# Side-chain changes in a nanobody against a cyanobacterial low-complexity protein

The target is a low-complexity protein from Cyanobacteriota, or possibly one domain of it: MGKNSPMDAQSITITMAQVLDLYAAGRRDFSRLDFHEAWMPGLELPGINLSQANLVSINLSGAMLAGAKLGGCNLWRANLEDANLDGADLARAVLIRAELSRVNLTGATLRCGDLRLATLHYSTLIGADLRHANLSYTDLRGADLTGADLRGADLTGANLRSTTLGFTRLEGTCLDRAWLDEAEPPHPELSSRV

The starting binder is a 125-residue nanobody: QVQLQESGGGLVQPGGSLRLSCAASGLTFSRYDMGWFRQAPGKEREFVAMISSDGSRADYADSVKGRFTISRDNGKNTVYLQMDSLKPEDTAVYYCAAQRAVRGRITPGELDFSWGQGTQVTVSS

Predicted complex (target, then binder):
């Protein structure tokens, strides 16, 4: 029995088409609903409220989610590759093993988020609030953390190679076993400009 | 030791402009990235803008992008923040910050900041 069947009401209370119709009609509150494993790539849902929703293994790759409310949601193994989460609220979200490569999290709040083992290759986190986030063993290769606030975050074992760390607040972070070599900004003579 | 002295703060009407300056001493200025942070009453100090040591890159917080411009004059050891279209929400103490530009391998000490004493900007309604 496929989980995307119209008869699987306990897994998803409404269909993806119904979400789009309701959103177009002005509804923004989809909090606490169950969207696990939903297929929603490329959707334009700025400001949507998905607070405390079950988003386990959701595909939101390429989605436009600027200003979305995602506080306390469960994004375990979610695919958010290439998504725009500019200014989104992800406070206390669970993002364990999430795919966040090239995501735009500029100005987003991820305070107390759990991002263990997530992949954030080449993500943009300029000015993001990551205070007290669990980023242990997170892959941040190439990420731009300029001006991000990481005070009290756990970066144990994180891959920070080629990151940009200009004016990143790191007071009280744990950097044990973090990979800091070649973190940006690079030398001017290397043709890399960040 | 690095010393940073801000100036140019004051009281301004909404929609107005101010230019902040930060004179730096005790450092090789061309080796430092320069930045601005601000702290509104009851709030944490937050990132506003930064400019790289060679001036080739500037980054801004979303809340000020398009309204504020950071610049530097390495001949005068000074960084500037031009603040246009000011809003009451921009009311804060503004702090100059200096961070040694990273070269090659990074140690935790290379990520520390030097702070100025701050200048008050007040945007009244």
């Amino acid at each position: 029995m496929g989980k995307n069947s119209p008869m699987d009401a306990q897994s998803i209370t409404i269909t993806m088409a119904q979400v789009l119709d309701l959103y177009a009609a002005g509804r923004r509150d989809f909090s606490r609903l169950d969207f696990h494993e939903a297929w929603m790539p490329g959707l334009e849902l700025p400001g949507i409220n998905l607070s405390q929703a079950n988003l386990v293994s959701i595909n939101l790759s390429g989605a436009m989610l600027a200003g979305a409310k995602l506080g306390g949601c469960n994004l375990w193994r979610a695919n958010l590759e290439d998504a725009n989460l500019d200014g989104a609220d992800l406070a206390r979200a669970v993002l364990i093993r999430a795919e966040l490569s090239r995501v735009n999290l500029t100005g987003a709040t991820l305070r107390c988020g759990d991002l263990r083992l997530a992949t954030l290759h080449y993500s943009t986190l300029i000015g993001a609030d990551l205070r007290h986030a669990n980023l242990s063993y997170t892959d941040l290769r190439g990420a731009d953390l300029t001006g991000a606030d990481l005070r009290g975050a756990d970066l144990t074992g994180a891959n920070l190679r080629s990151t940009t760390l200009g004016f990143t607040r790191l007071e009280g972070t744990c950097l044990d076993r973090a990979w800091l070599d070649e973190a940006e900004p690079p030398h001017p003579e290397l043709s890399s400009r960040v | 030791q690095v010393q940073l002295q801000e100036s140019g703060g004051g009281l301004v009407q909404p929609g107005g402009s101010l230019r902040l300056s930060c004179a730096a001493s005790g450092l090789t200025f061309s080796r430092y990235d320069m930045g601005w942070f601000r702290q509104a009453p009851g709030k944490e100090r937050e990132f506003v803008a930064m400019i790289s040591s060679d001036g080739s890159r500037a980054d801004y917080a979303d809340s000020v992008k398009g309204r504020f411009t950071i610049s530097r004059d390495n001949g005068k050891n000074t960084v500037y923040l031009q603040m246009d279209s000011l809003k009451p929400e921009d009311t804060a103490v503004y702090y100059c910050a200096a961070q040694r530009a990273v070269r090659g391998r990074i140690t935790p000490g290379e990520l520390d900041f030097s702070w100025g004493q701050g200048t008050q900007v007040t945007v009244s309604s």

The site lies on target loops. Target Phe167 is surrounded by the binder's framework and CDR side chains, with charged target residues, including Asp144, Arg151 and Arg169, elsewhere in the interface. Numbering is sequential along each chain, and residues belong to the binder unless marked as the target's. All structures and outcomes are computed rather than measured. Each step applies swaps to the template, the best design so far.

1. R57W replaces a CDR2 arginine that forms a salt bridge with target Asp144 and hydrogen-bonds to target Thr146. Q99T replaces a CDR3 glutamine that lies against target Phe167 and bonds to its backbone. The predicted loss is large, and no reliable pose emerges. Tryptophan lacks the charge and threonine the reach, so either could be responsible.

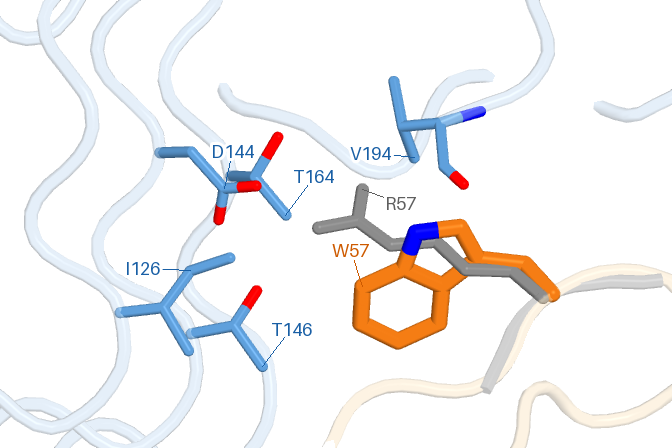
R57W overlaid on the earlier pose near target Asp144 and Thr146, with the old side chain gray, the new one orange and target residues blue. Here and below, any dashes link polar atoms that lie close in one sampled model; the text follows the consensus of the predictions, so the two can differ.

2. D59V changes a CDR2 aspartate that touches target Thr146 and sits near target Asp144, while A98E changes an alanine grazing target Phe167. The pair comes out ahead in the prediction and becomes the template. In a shifted pose, Val59 meets target Ile126 and Thr146, Gln99 adds target Gly166, and Glu98 remains marginal. Trading charge repulsion for nonpolar packing plausibly helps, although neither swap is tested alone.

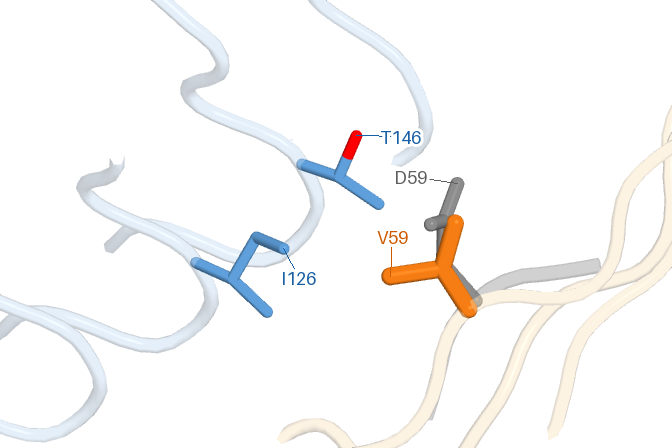
D59V with target Ile126 and Thr146.

3. Q99I alters the glutamine lying across target Gly166 and Phe167, and V102Y alters a CDR3 valine with no regular partner. The variant falls far behind in the prediction and cannot be placed with confidence. Isoleucine's side chain cannot hydrogen-bond to the target backbone, a possible cause, though the tyrosine may contribute.

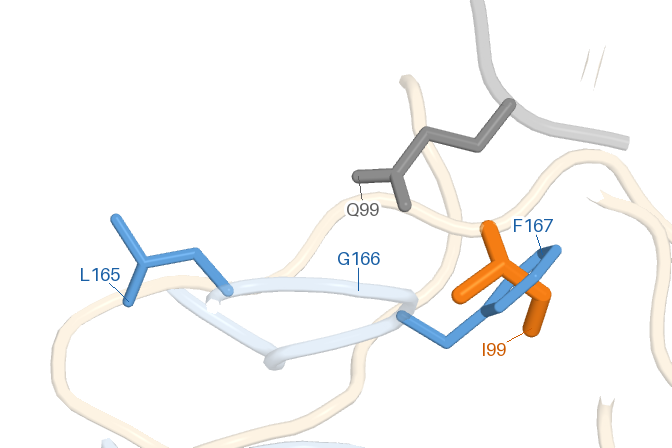
Q99I overlaid on the earlier pose, with target Leu165, Gly166 and Phe167.

4. R57I replaces the partner of target Asp144, and G104Q replaces a CDR3 glycine without lasting contact. Together they are expected to hurt greatly. The pose moves, and neither new side chain engages the target steadily. The missing salt bridge is a likely reason, perhaps alongside reduced loop flexibility.

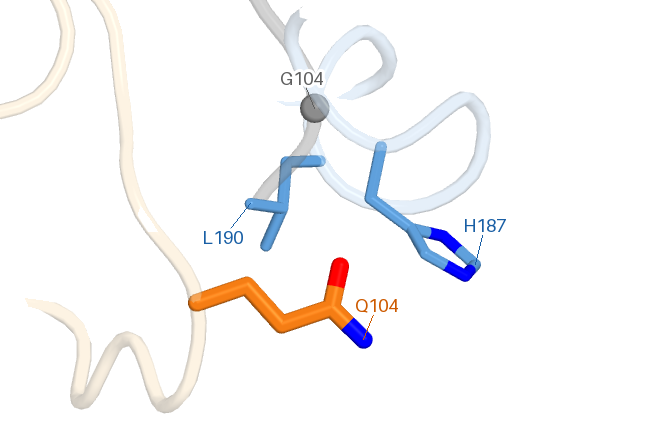
G104Q near target His187 and Leu190, with the old binder overlaid on the new pose.

5. V59L lengthens the side chain resting on target Ile126 and Thr146, while R103H changes a CDR3 arginine with no stable contact. A large predicted loss follows, without a dependable pose. Leucine may fit less well than valine, but the contacts cannot establish this.

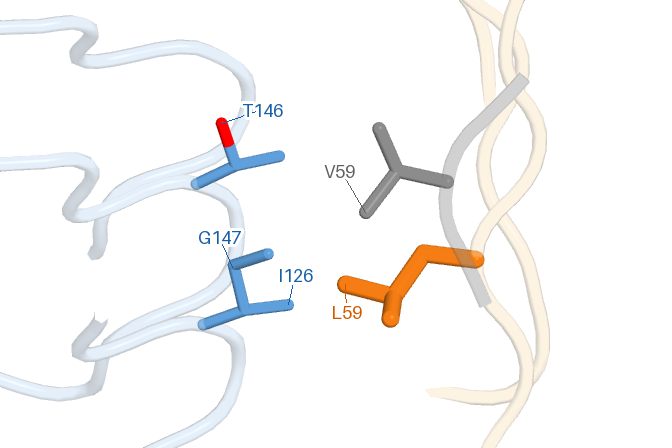
V59L with target Ile126, Thr146 and Gly147.

6. R103T changes the same free arginine, and F113Y adds a hydroxyl to the CDR3 ring touching target Phe167 and Arg169. The prediction puts this variant far behind. The binder shifts, Arg105 reaches target Asp181, and Tyr113 keeps target Phe167 but loses target Arg169. The hydroxyl may be hard to accommodate here.

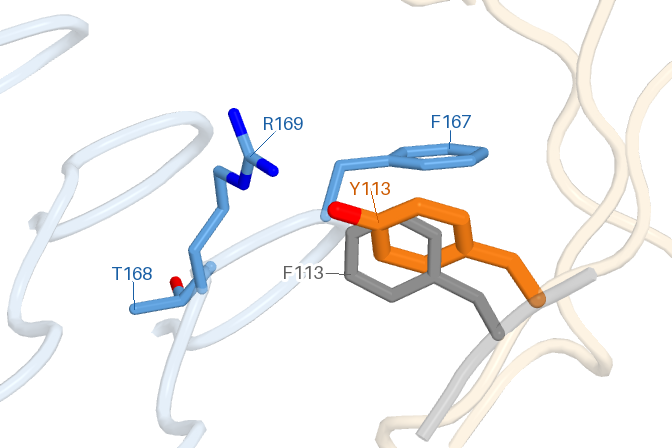
F113Y with target Phe167, Thr168 and Arg169.

7. A97Y enlarges a CDR3 alanine lying against target Phe167, and R103K keeps the charge at a position without steady contact. The result is a large predicted loss, with the pose unresolved. Tyrosine may crowd the space that the target's ring occupies.

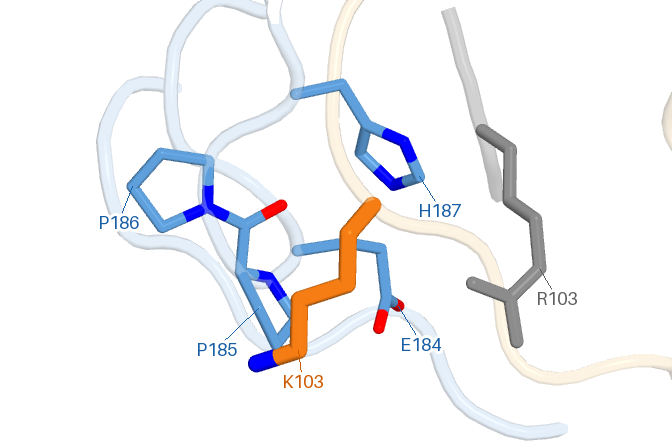
R103K overlaid on the earlier pose, with target Glu184 through His187.

8. I106P replaces a CDR3 isoleucine resting on target Leu180, and F113H replaces the ring against target Phe167 and Arg169. These swaps are expected to hurt badly. In the altered pose, Pro106 only brushes target Leu180 and Leu190, and His113 retains just target Phe167. Thinner nonpolar packing at both positions could explain the result.

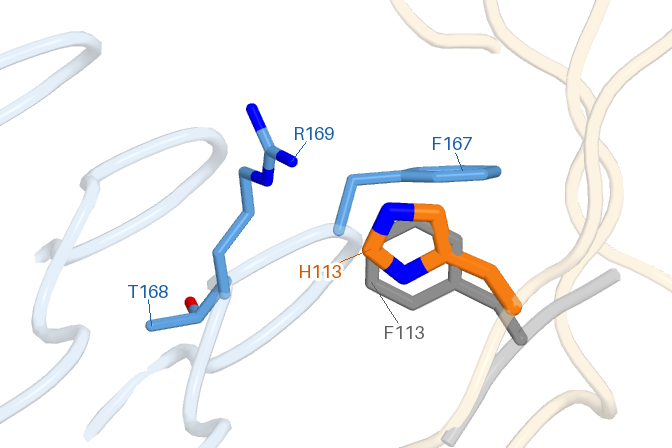
F113H with target Phe167, Thr168 and Arg169.

9. I106L and F113L put leucine at the same positions, the first touching target Leu180 and the second target Phe167 and Arg169. The variant comes out behind in the prediction. As the pose shifts, Leu106 keeps its partner, but Leu113 loses target Arg169. Leucine preserves hydrophobicity, perhaps limiting the loss, but offers no flat aromatic face.

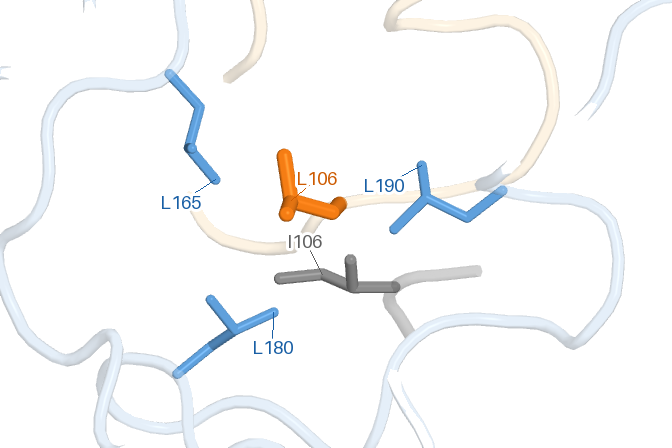
I106L with target Leu165, Leu180 and Leu190.

10. R31N changes a CDR1 arginine lacking a steady partner, and I106Q makes the residue on target Leu180 polar. This brings a predicted gain, and both swaps enter the template. The pose adjusts so that Gln106 hydrogen-bonds to the backbone of target Thr163, while Pro108 takes up target Leu180. Adding a bond while keeping that leucine covered probably helps, though Asn31 may also matter.

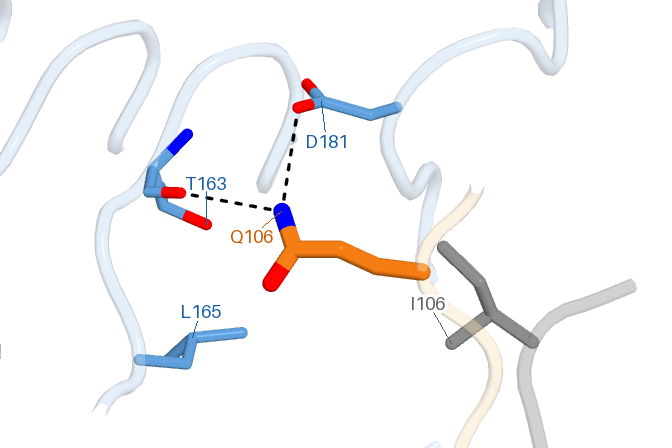
I106Q with target Thr163, Leu165 and Asp181, the old binder overlaid on the new pose.

11. G35R replaces a CDR1 glycine that grazes target Phe167, and R105I replaces a CDR3 arginine lying against target Glu182. The predicted loss is large, and no convincing complex forms. Arginine may be too bulky at position 35, while isoleucine removes a positive charge beside an acidic stretch of the target.

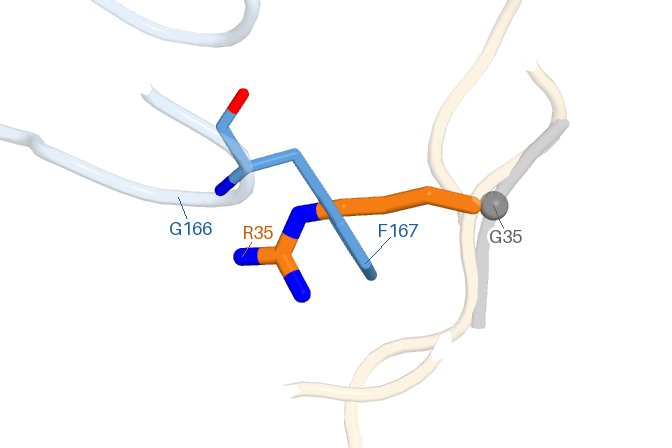
G35R overlaid on the earlier pose, with target Gly166 and Phe167.

12. R57Y replaces the arginine paired with target Asp144, and F113Y alters the ring now spanning target Phe167, Thr168 and Arg169. The pair lands far behind in the prediction. In a shifted pose, Tyr57 meets target Ile126, and Tyr113 holds only target Phe167, adding a bond to its backbone. Phe47 gains target Arg169 and Asp62 pairs with target Arg131, but Glu44 loses its salt bridges to target Arg131 and Arg151. The new contacts apparently do not compensate for those lost.

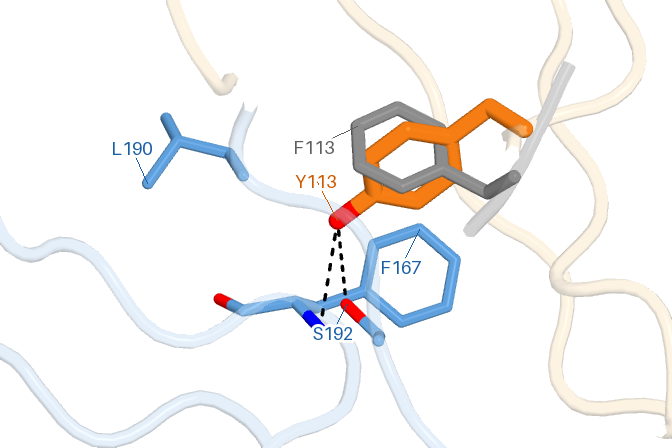
F113Y with target Phe167, Leu190 and Ser192, the old binder overlaid on the new pose.

13. R57Q neutralizes the partner of target Asp144, and P108E replaces a CDR3 proline on target Leu175 and Leu180. The combination is expected to hurt severely, and its placement is uncertain. Both removing a salt bridge and pressing a charge against leucines are plausible causes.

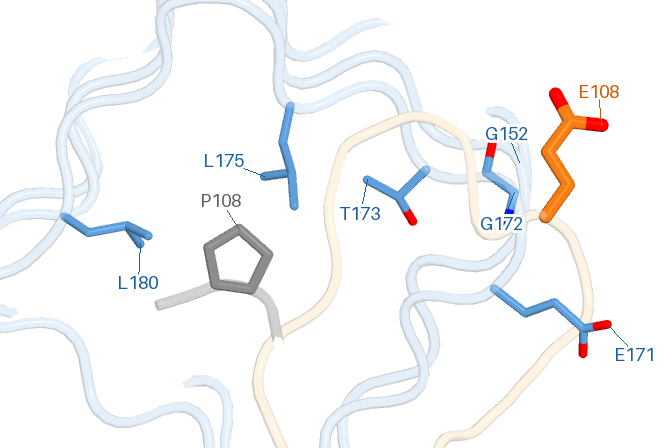
P108E overlaid on the earlier pose, with target Glu171, Leu175 and Leu180.

14. D33P changes a CDR1 residue against target Phe167, G104S a glycine skimming target Glu182, and L111I a CDR3 leucine on target Leu165 and Leu170. A large predicted loss results, with no trustworthy pose. Altered backbone geometry or side-chain branching might be involved, but the effects cannot be separated.

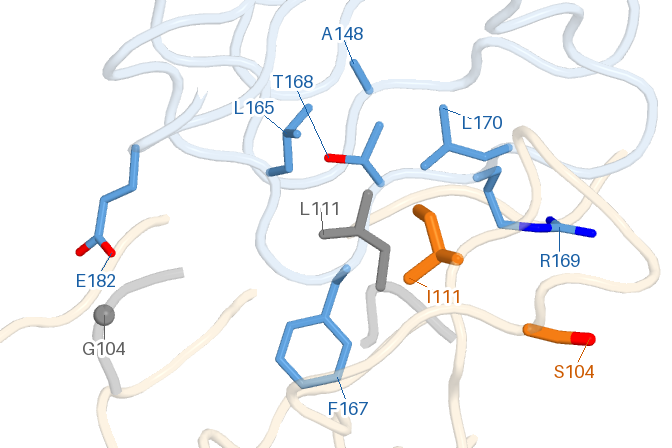
L111I and G104S overlaid on the earlier pose, with target Leu165, Leu170 and Glu182.

15. G35T and G104R replace glycines in light contact with target Phe167 and Glu182, respectively, while F113Y changes the ring across target Phe167, Thr168 and Arg169. The variant trails far behind in the prediction and finds no reliable pose. Crowding around target Phe167 would fit the earlier results at positions 35 and 113.

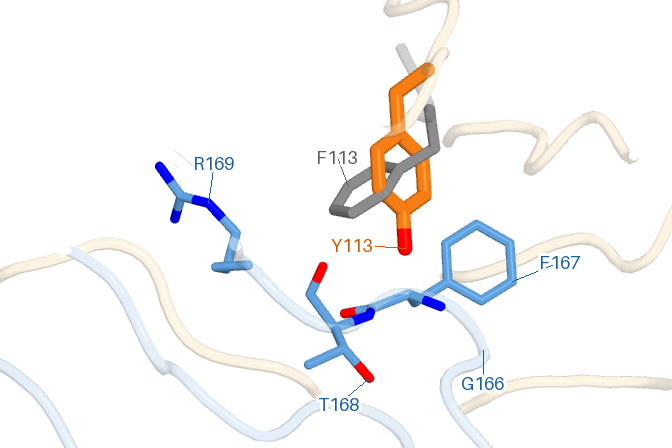
F113Y overlaid on the earlier pose, with target Gly166 through Arg169.

16. P108F replaces the proline on target Leu175 and Leu180, while G109E and E110G exchange neighbors that make no steady contact. The set comes out ahead in the prediction and becomes the template. Phe108 keeps both leucines and adds target Ala178, and the other two positions stay free. The ring probably covers this nonpolar patch more fully, although moving the glycine could also help the loop settle.

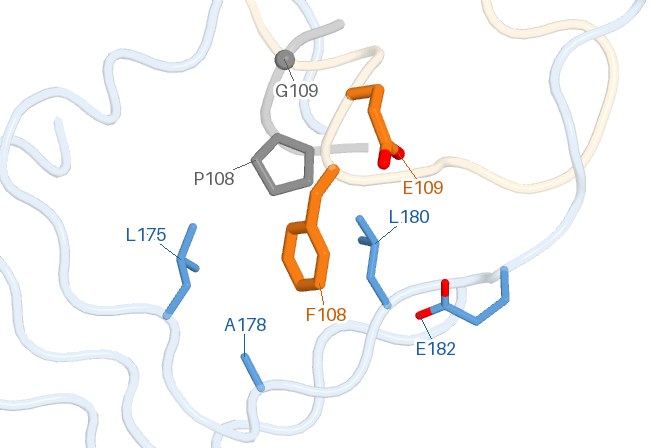
P108F and G109E with target Leu175, Ala178, Leu180 and Glu182.

17. G35N changes the glycine beside target Phe167, R103Q the unengaged arginine, and F108I the ring on target Leu175, Ala178 and Leu180. The predicted loss is large, and the pose is unresolved. Asparagine may intrude on target Phe167, and isoleucine may cover less of the nonpolar patch.

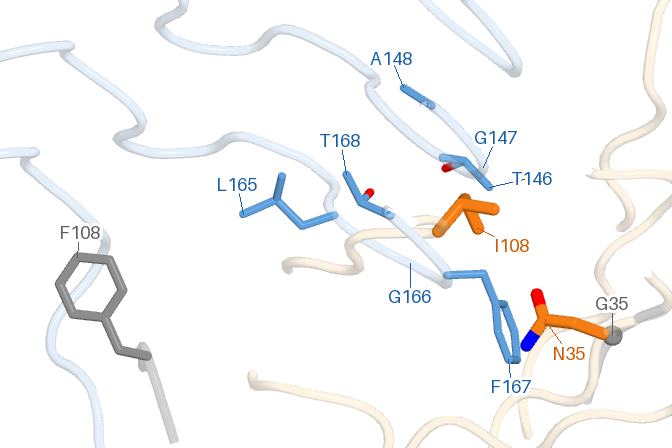
F108I and G35N overlaid on the earlier pose, with target Thr146, Leu165 and Phe167.

The best design is the template from step 16, carrying R31N, D59V, A98E, I106Q, P108F, G109E and E110G. It comes out far ahead of the start in the prediction, and its interface is modelled with confidence.

Its sequence is: QVQLQESGGGLVQPGGSLRLSCAASGLTFSNYDMGWFRQAPGKEREFVAMISSDGSRAVYADSVKGRFTISRDNGKNTVYLQMDSLKPEDTAVYYCAEQRAVRGRQTFEGLDFSWGQGTQVTVSS

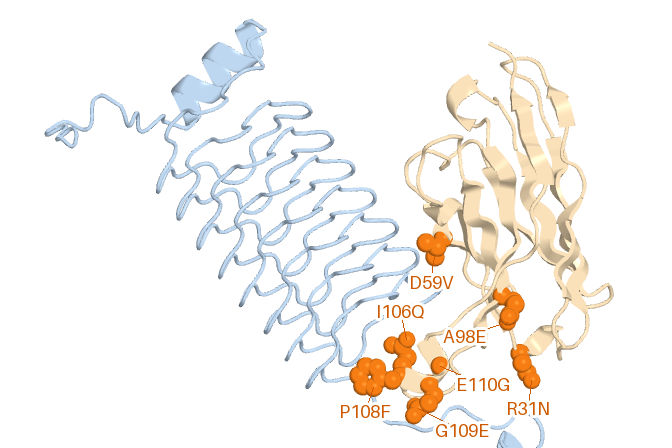
The final complex, with the target pale blue, the binder pale orange and side chains that differ from the start as orange spheres.

The predictions favor a close-fitting enclosure for target Phe167, formed by Asp33, Phe37, Phe47, Met50, Ala97, Gln99 and Phe113. Within and beside it, they favor small residues at 35 and 97, a glutamine at 99 that reaches the target backbone, and a phenylalanine at 113 that also meets target Arg169. Around it, Arg57 pairs with target Asp144, Glu44 pairs with target Arg151, and a compact, uncharged Val59 rests on target Ile126 and Thr146. In CDR3, the favored arrangement combines a hydrogen-bonding Gln106 with nonpolar cover from Phe108 and Leu111 over the target's leucines.

The predictions disfavor variants that remove the charge at 57, enlarge 35 or 97, or replace Gln99 or Phe113, even when the change is as modest as phenylalanine to tyrosine. Because every swap comes with others, each of these single-position preferences remains an inference.